# Mutating a minibinder against the toxin RelE

The target is the addiction module toxin RelE from Alphaproteobacteria.

Target sequence: MDEPSELHSVCELKSFRNAAFASGLDEQDISLIVDILSKNPQAGDVMQGTGGCRKLRFAKKGTGKSGGYRTITFYGGSDLPVFLLTVFGKSEKANLTKAERNKLAGLTKIITDSYRGRVVKVGTGT

Starting binder sequence: EPLKRIFVEVTTASGDLRIRHPVLARSIADVDVEVEDADGERRVIVTTENERTALILPPGDVTIRIYPAEQ

Modelled complex:
Amino acid sequence: MDEPSELHSVCELKSFRNAAFASGLDEQDISLIVDILSKNPQAGDVMQGTGGCRKLRFAKKGTGKSGGYRTITFYGGSDLPVFLLTVFGKSEKANLTKAERNKLAGLTKIITDSYRGRVVKVGTGT
Amino acid sequence: EPLKRIFVEVTTASGDLRIRHPVLARSIADVDVEVEDADGERRVIVTTENERTALILPPGDVTIRIYPAEQ
């Protein structure tokens, strides 16, 4: 089954950008992540206990290392952009703790409650 | 020139959010952006030929619409 082509808005939280730069990613790396999610906003594996966050593995180009990155995203529906919440290197953190998962669940609720009526969907398809 | 995926970048006035919206166009100059502020005032921002155009939204809720530029 072929997936239809999709152009979905991607929203970068400041926390995501800060974490990305702290982990050694640059703007080009972020743009590649954005491109992946704009085509498939539900990419990655759902993380239990997070209110629907997903973990998307991403390998940094040109590193030469086998280590990858884990991008934490939130897809709340077709009426919201997919949110980039944070990112970390595989060697920095293997898994999120229960406390961290609970914090993500709170954040996704805030995003849904606060942004559904405020986030402007940019028109496409014309 | 072939169509390509171009991202229109919109940033909130606070800088807390950066929204990237993909469109298919030959260049950013072929894309018009309409901003409607909380008072319902609309402005069309004609994009230039810069490869990347970042729009800073005014405070408050705004509506943004992206159209192909009139040729």
């Amino acid at each position: 089954m072929d997936e239809p082509s999709e152009l979905h808005s991607v929203c970068e939280l400041k926390s995501f950008r800060n974490a990305a730069f702290a982990s050694g990613l640059d703007e080009q790396d972020i743009s590649l992540i954005v491109d992946i999610l704009s085509k498939n906003p539900q990419a990655g594996d759902v993380m239990q206990g997070t209110g629907g966050c997903r973990k998307l593995r991403f390998a940094k180009k040109g590193t030469g290392k086998s280590g990858g990155y884990r991008t934490i995203t939130f897809y709340g529906g077709s009426d919201l952009p997919v949110f980039l919440l944070t990112v970390f290197g595989k060697s920095e953190k293997a898994n999120l703790t229960k406390a961290e998962r609970n914090k993500l669940a709170g954040l996704t609720k805030i995003i849904t409650d606060s942004y559904r009526g405020r986030v402007v969907k940019v028109g496409t398809g014309t | 020139e072939p169509l390509k995926r171009i991202f229109v970048e919109v940033t909130t006035a606070s800088g807390d959010l950066r929204i990237r919206h993909p469109v298919l166009a030959r260049s950013i100059a072929d894309v018009d952006v309409e901003v409607e502020d909380a008072d319902g005032e609309r402005r069309v921002i004609v994009t230039t030929e810069n490869e990347r155009t970042a729009l800073i939204l005014p405070p408050g809720d705004v509506t943004i619409r992206i159209y192909p530029a009139e040729q």

All structures here are predicted, and every outcome is computed from the modelled interface rather than measured.

## Round 1: P68A

Binder P68, in strand 6, has no consistent contact with the target. Changing it to alanine brings a large predicted loss, and the starting design stays. The variant cannot be placed reliably on RelE, which the contacts do not explain.

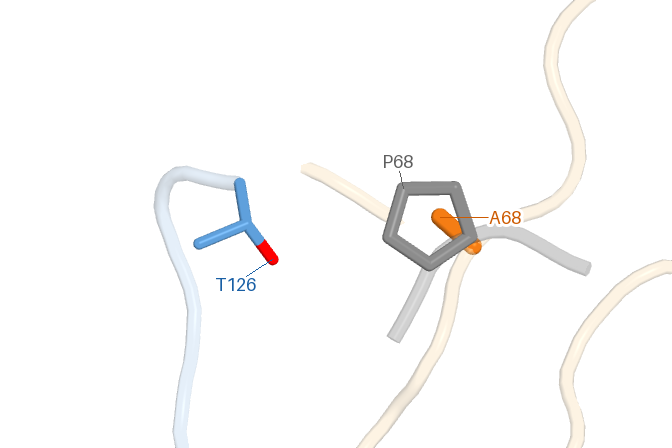
P68A overlaid on the earlier pose near target T126, with the old side chain gray, the new one orange and the target blue. Throughout, dashed lines are the polar contacts of just the one model drawn; some don't hold up in repeat predictions, and the text doesn't count them.

## Round 2: I28P/E49A

Binder I28 and E49 are loop residues, and neither steadily touches the target. The double mutation is computed to be favorable and becomes the best design so far. The new residues also lack steady contacts, although binder L24 now rests against target L7. Proline may stiffen its loop, but the two mutations' effects cannot be separated.

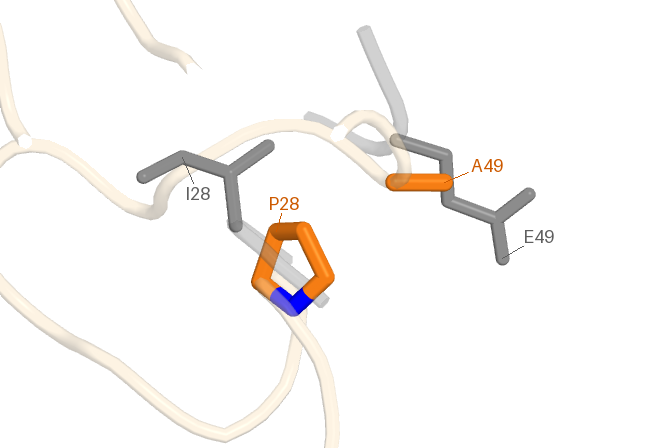
I28P/E49A, with no target residue near enough to draw.

## Round 3: P68E

Binder P68, still without a regular partner on the target, becomes glutamate. Predicted affinity is higher, and the mutation is kept. E68 makes no steady contact itself, but the pose shifts. Binder R18 gains a salt bridge to target E12, and binder R20 moves away from the like charge of target R17. Meanwhile binder H21 leaves target V122, and binder I64 loses its backbone hydrogen bond to target K121. The benefit may come indirectly from better charge pairing; given P68A, simply removing proline is an unlikely explanation.

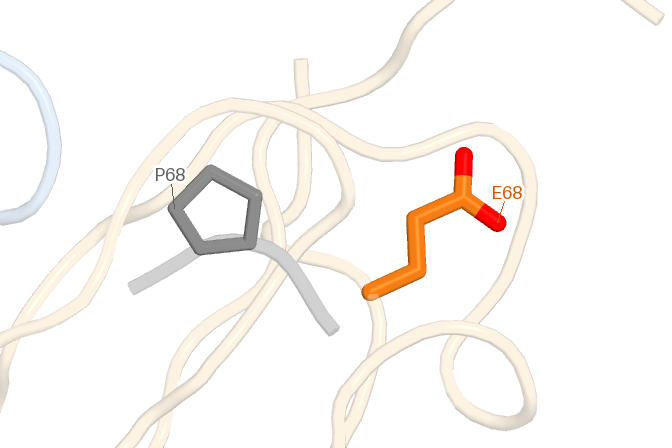
P68E, with the old binder overlaid on the new pose and no target residue in range.

## Round 4: R20Y

Tyrosine replaces binder R20 in strand 2, which forms a backbone hydrogen bond with target V10, a salt bridge with target E12 and a contact with target V34. The variant scores far below the best design so far and is dropped. No dependable binding mode emerges. A rigid, bulky ring may fit poorly where flexible arginine lies against the target's helix.

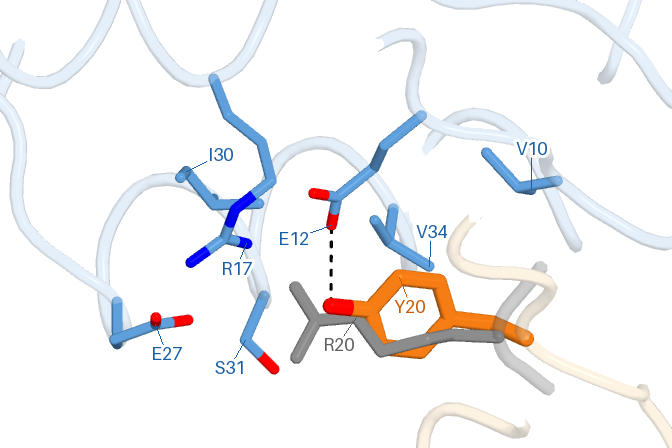
R20Y among target V10, E12, E27, S31 and V34.

## Round 5: R20A/D61R

Binder R20, which contacts target V10, E12 and V34, is cut back to alanine, while binder D61, a loop residue with no steady contact at this stage, becomes arginine. Predicted affinity is essentially unchanged, so the pair is not adopted.

In a shifted pose, A20 keeps only the backbone bond to target V10, and binder R18 loses its salt bridges to target E12 and E27. R61 lies against target G117, R118 and V120, and binder V62 and I66 gain backbone bonds to that C-terminal stretch. These gains plausibly offset the losses.

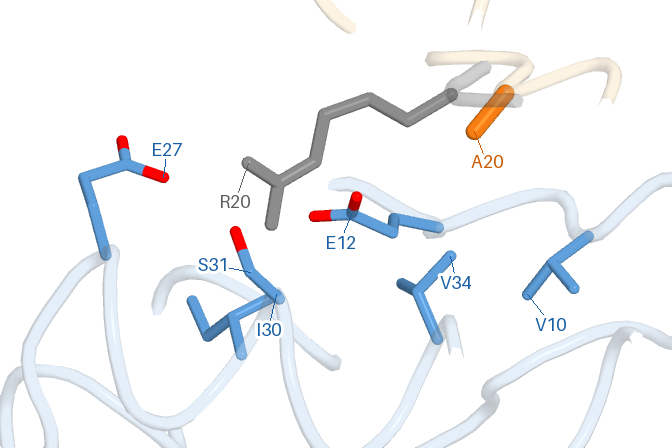
R20A with target V10, E12, E27 and V34.

## Round 6: F7Y/R20N

Binder F7, which leans on target V34 from strand 1, gains a hydroxyl. Binder R20, the partner of target V10, E12 and V34, becomes asparagine. Together they are computed to be highly unfavorable and are discarded. The complex is too uncertain to read contacts from. Asparagine lacks arginine's reach and charge, and the hydroxyl may be awkward to bury, but either mutation could be responsible.

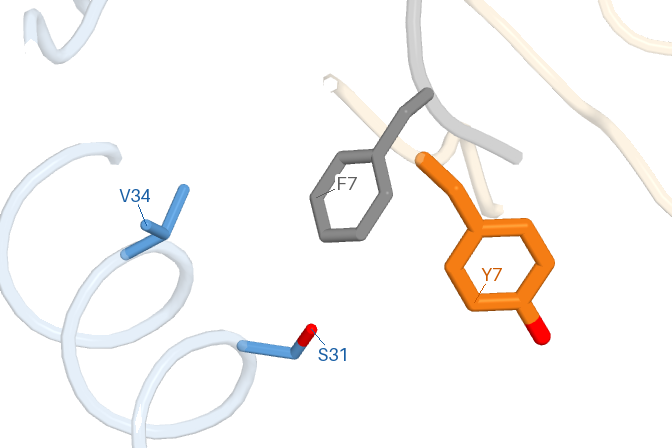
F7Y overlaid on the earlier pose beside target S31 and V34.

## Round 7: L17A/H21S

Two side chains in binder strand 2 shrink: L17, which sits against target C11, and H21, which only grazes target L7 and S9. The result is a large predicted loss, and neither is kept. The binder has no convincing placement. Losing leucine's hydrophobic cover beside the paired strands is a reasonable suspect, though L17A is not tested alone.

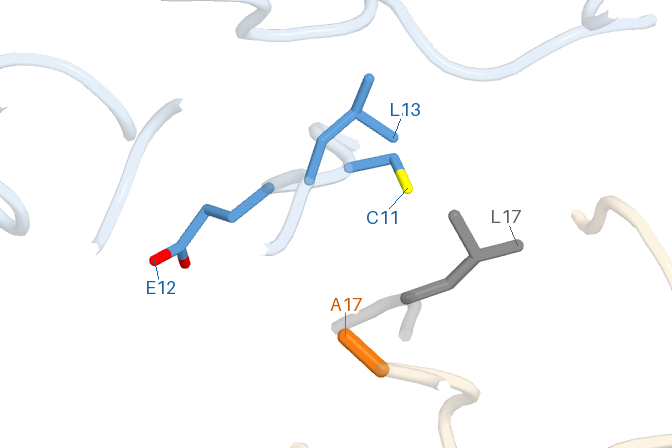
L17A overlaid on the earlier pose with target C11, E12 and L13.

## Round 8: H21Y

Binder H21, in glancing contact with target L7 and S9, grows into tyrosine. This scores below the best design so far, so histidine stays. Y21 presses against target S9 and hydrogen-bonds to target K121, which also gains a salt bridge from binder E51 and a contact from binder T53. The added contacts do not explain the decline, a reminder that more contact need not mean a better fit.

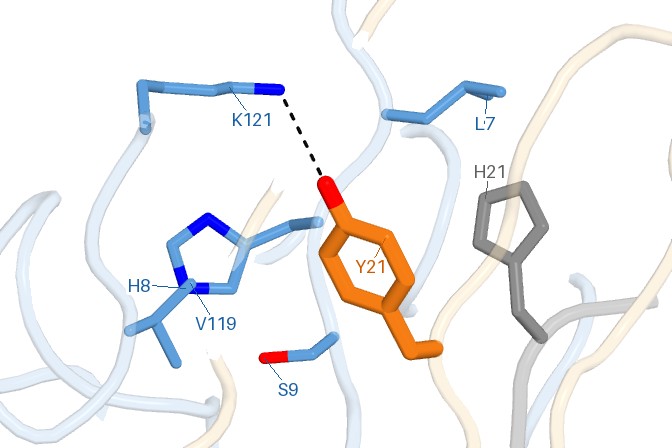
H21Y with target L7, H8, S9, V119 and K121.

## Round 9: R18D

This mutation reverses the charge of binder R18 in strand 2. The arginine pairs its backbone with target E12 and forms salt bridges to target E12 and E27, despite lying near target R17. Predicted affinity is much lower, and the variant is rejected. It finds no reliable pose, probably because aspartate puts a negative charge beside those glutamates.

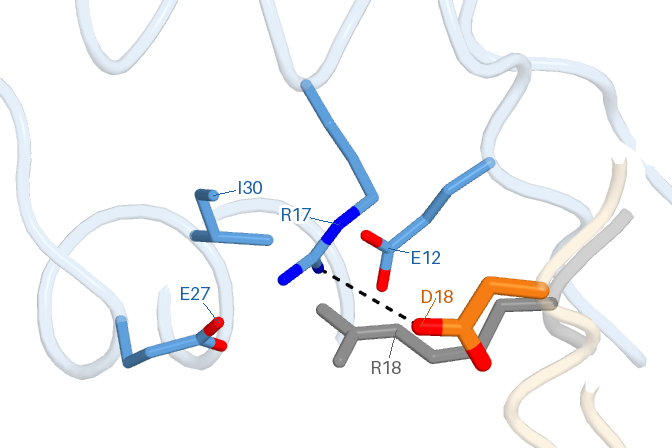
R18D facing target E12, R17, E27 and I30.

## Round 10: P22T/P58L

Two binder prolines change: P22 in strand 2, which touches target S38, and P58 in a loop, which touches target Y115. A large predicted loss follows, so both prolines remain. T22 contacts target L7 instead, while L58 only brushes target R118. Binder E41 and E51 gain salt bridges to target R118 and K121, respectively, but binder R18 loses its bridge to target E12 and binder R20 nears target R17. One or both prolines may help hold the binding surface in shape.

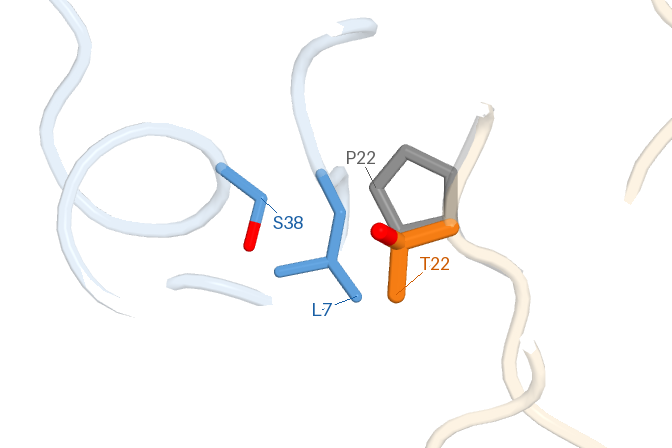
P22T near target L7 and S38, with the old binder overlaid on the new pose.

## Round 11: R18L

Binder R18, salt-bridged to target E12 and E27, now becomes leucine. The variant scores about level with the best design so far and is not carried forward. L18 preserves the backbone bond to target E12 and nestles against target E12 and R17. Elsewhere, binder E41 bridges to target R118, binder T47 meets target G125, and binder R20 approaches target R17. Taken with R18D, this suggests that packing and small rearrangements can replace the salt bridges, whereas a negative charge is poorly tolerated.

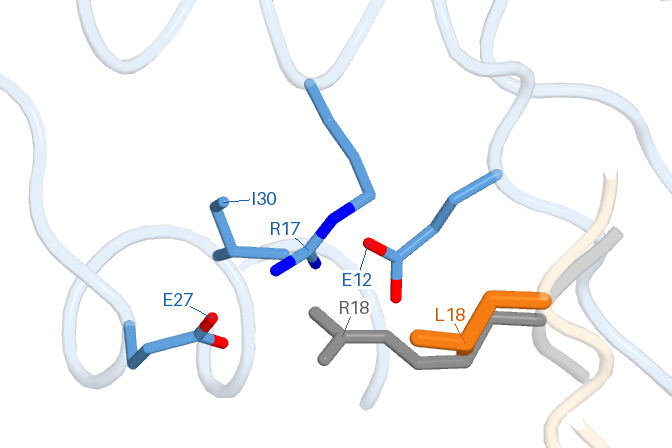
R18L facing target E12, R17, E27 and I30.

## Round 12: D16M

Methionine replaces binder D16, a loop residue just before strand 2 whose backbone hydrogen-bonds to that of target K14. The change is computed to be strongly unfavorable and is dropped. No trustworthy complex results. Methionine could make the same backbone bond, so aspartate may matter by shaping the loop or complementing the positive charge of target K14 and R17.

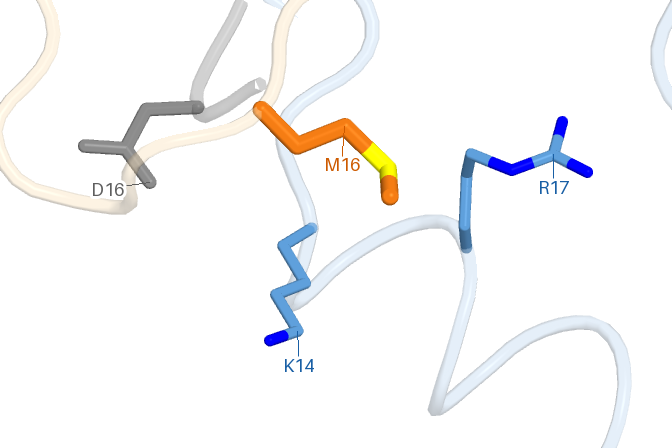
D16M beside target K14 and R17.

## Round 13: E41K/R52M

Binder E41 in strand 4 and R52 in strand 5 have no consistent target contacts in the best design so far. With lysine and methionine there, predicted affinity is far lower, and the pair is discarded. Neither new residue engages the target, but the pose moves and binder Y67 meets target G125. Direct contacts do not account for the loss; a disturbance within the binder's own sheet is one possibility.

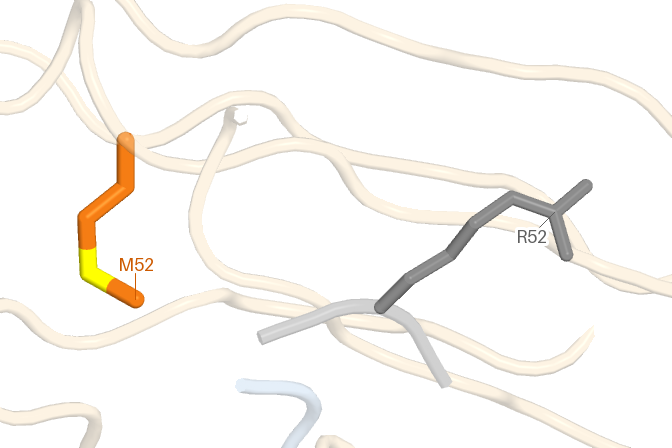
R52M, with the old binder overlaid on the new pose and no target residue close enough to show.

## Round 14: I19R/R20A

Binder I19, which rests on target C11 from strand 2, becomes arginine. Its neighbor R20, in contact with target V10, E12 and V34, becomes alanine. The pair scores far below the best design so far and is set aside, with no credible docking geometry. R20A was tolerated alongside D61R, so suspicion falls on burying a charge at position 19, although D61R may have masked the alanine's cost.

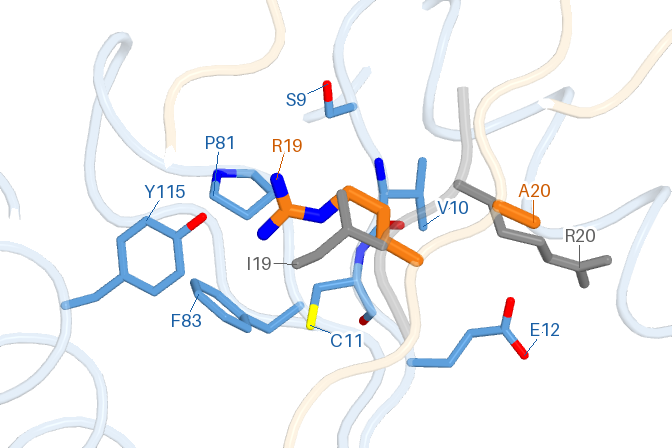
I19R/R20A overlaid on the earlier pose, with target residues including V10, C11, E12, F83 and Y115.

## Round 15: D61E

Binder D61, in a loop and without a steady partner, lengthens by one methylene. This gives a predicted loss, and aspartate is retained. E61 reaches target V120 as the pose shifts. Binder T12 touches target R118, binder D16 forms a salt bridge with that same arginine, and binder R20 lies against target E12. These added contacts leave the loss unexplained.

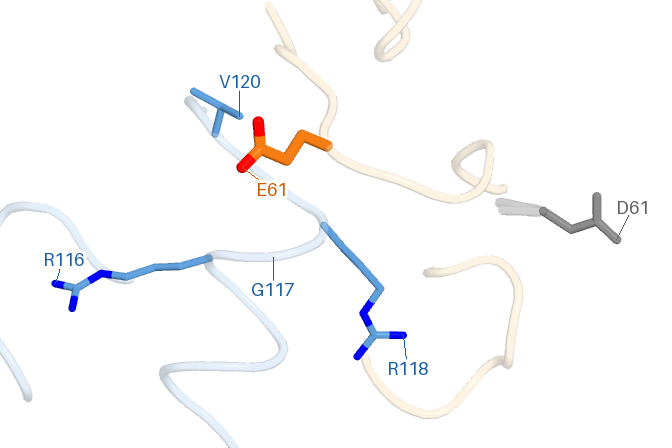
D61E near target R116, G117, R118 and V120, with the old binder overlaid on the new pose.

## Round 16: E34T

Threonine replaces binder E34, a strand 3 residue with no regular target contact. The predicted gain is large, and the mutation is kept. T34 has no steady contact either, and the only addition is binder T53 against target K121. Because β-branched threonine suits strands, it may steady the binder's sheet, though the contacts alone do not explain so large an effect.

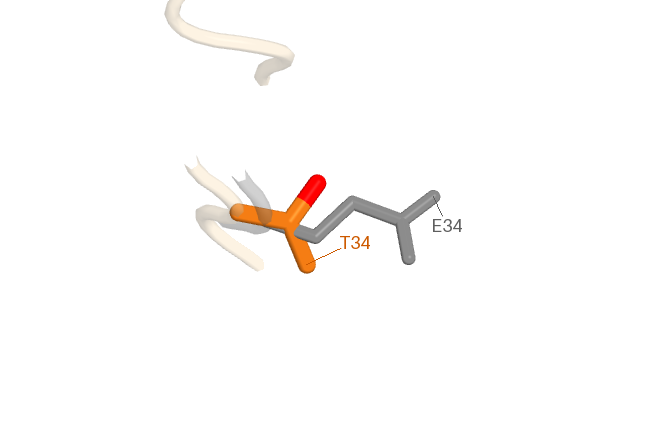
E34T, with the old binder overlaid on the new pose and no target residue within drawing range.

## What the predictions favor against RelE

The best design overall carries I28P/E34T/E49A/P68E and scores far above the start, with a confidently predicted interface.

Final binder sequence: EPLKRIFVEVTTASGDLRIRHPVLARSPADVDVTVEDADGERRVIVTTANERTALILPPGDVTIRIYEAEQ

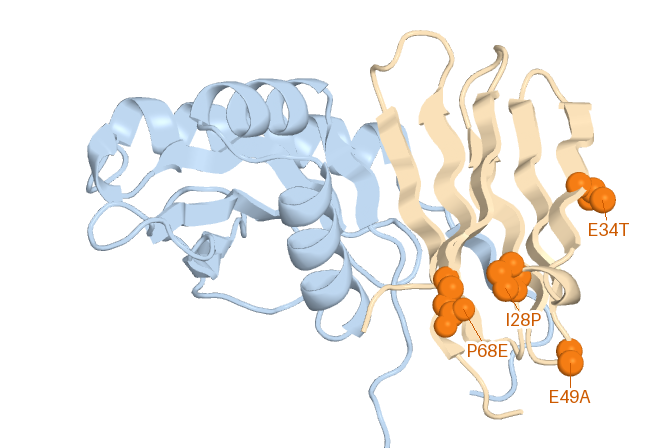
The final complex, with the target pale blue, the binder pale orange and the side chains of I28P/E34T/E49A/P68E as orange spheres.

The predictions favor backbone pairing with two stretches of RelE. Binder D16, R18 and R20 bond to target K14, E12 and V10, while binder R52, A54 and I56 bond to target V122, V120 and R118.

Around that framework, they favor hydrophobic side chains: binder L17 and I19 against target C11, binder F7 against target V34, binder P22 and L24 against target L7, and binder L55 against target V119. Charge pairing completes the surface, with binder R18 and R20 facing target E12 and E27, binder R5 facing target D35, and binder E41 facing target R118. Leucine is also tolerated at binder position 18.

In the binder, the predictions disfavor aspartate at 18, tyrosine at 20 or 21, methionine at 16, glutamate at 61 and alanine at 68. F7Y/R20N, L17A/H21S, I19R/R20A, P22T/P58L and E41K/R52M also fare badly, though only as pairs can they be judged. None of the retained mutations steadily touches RelE, so the favored approach is to preserve the paired strands and their hydrophobic cover while tuning the scaffold around them.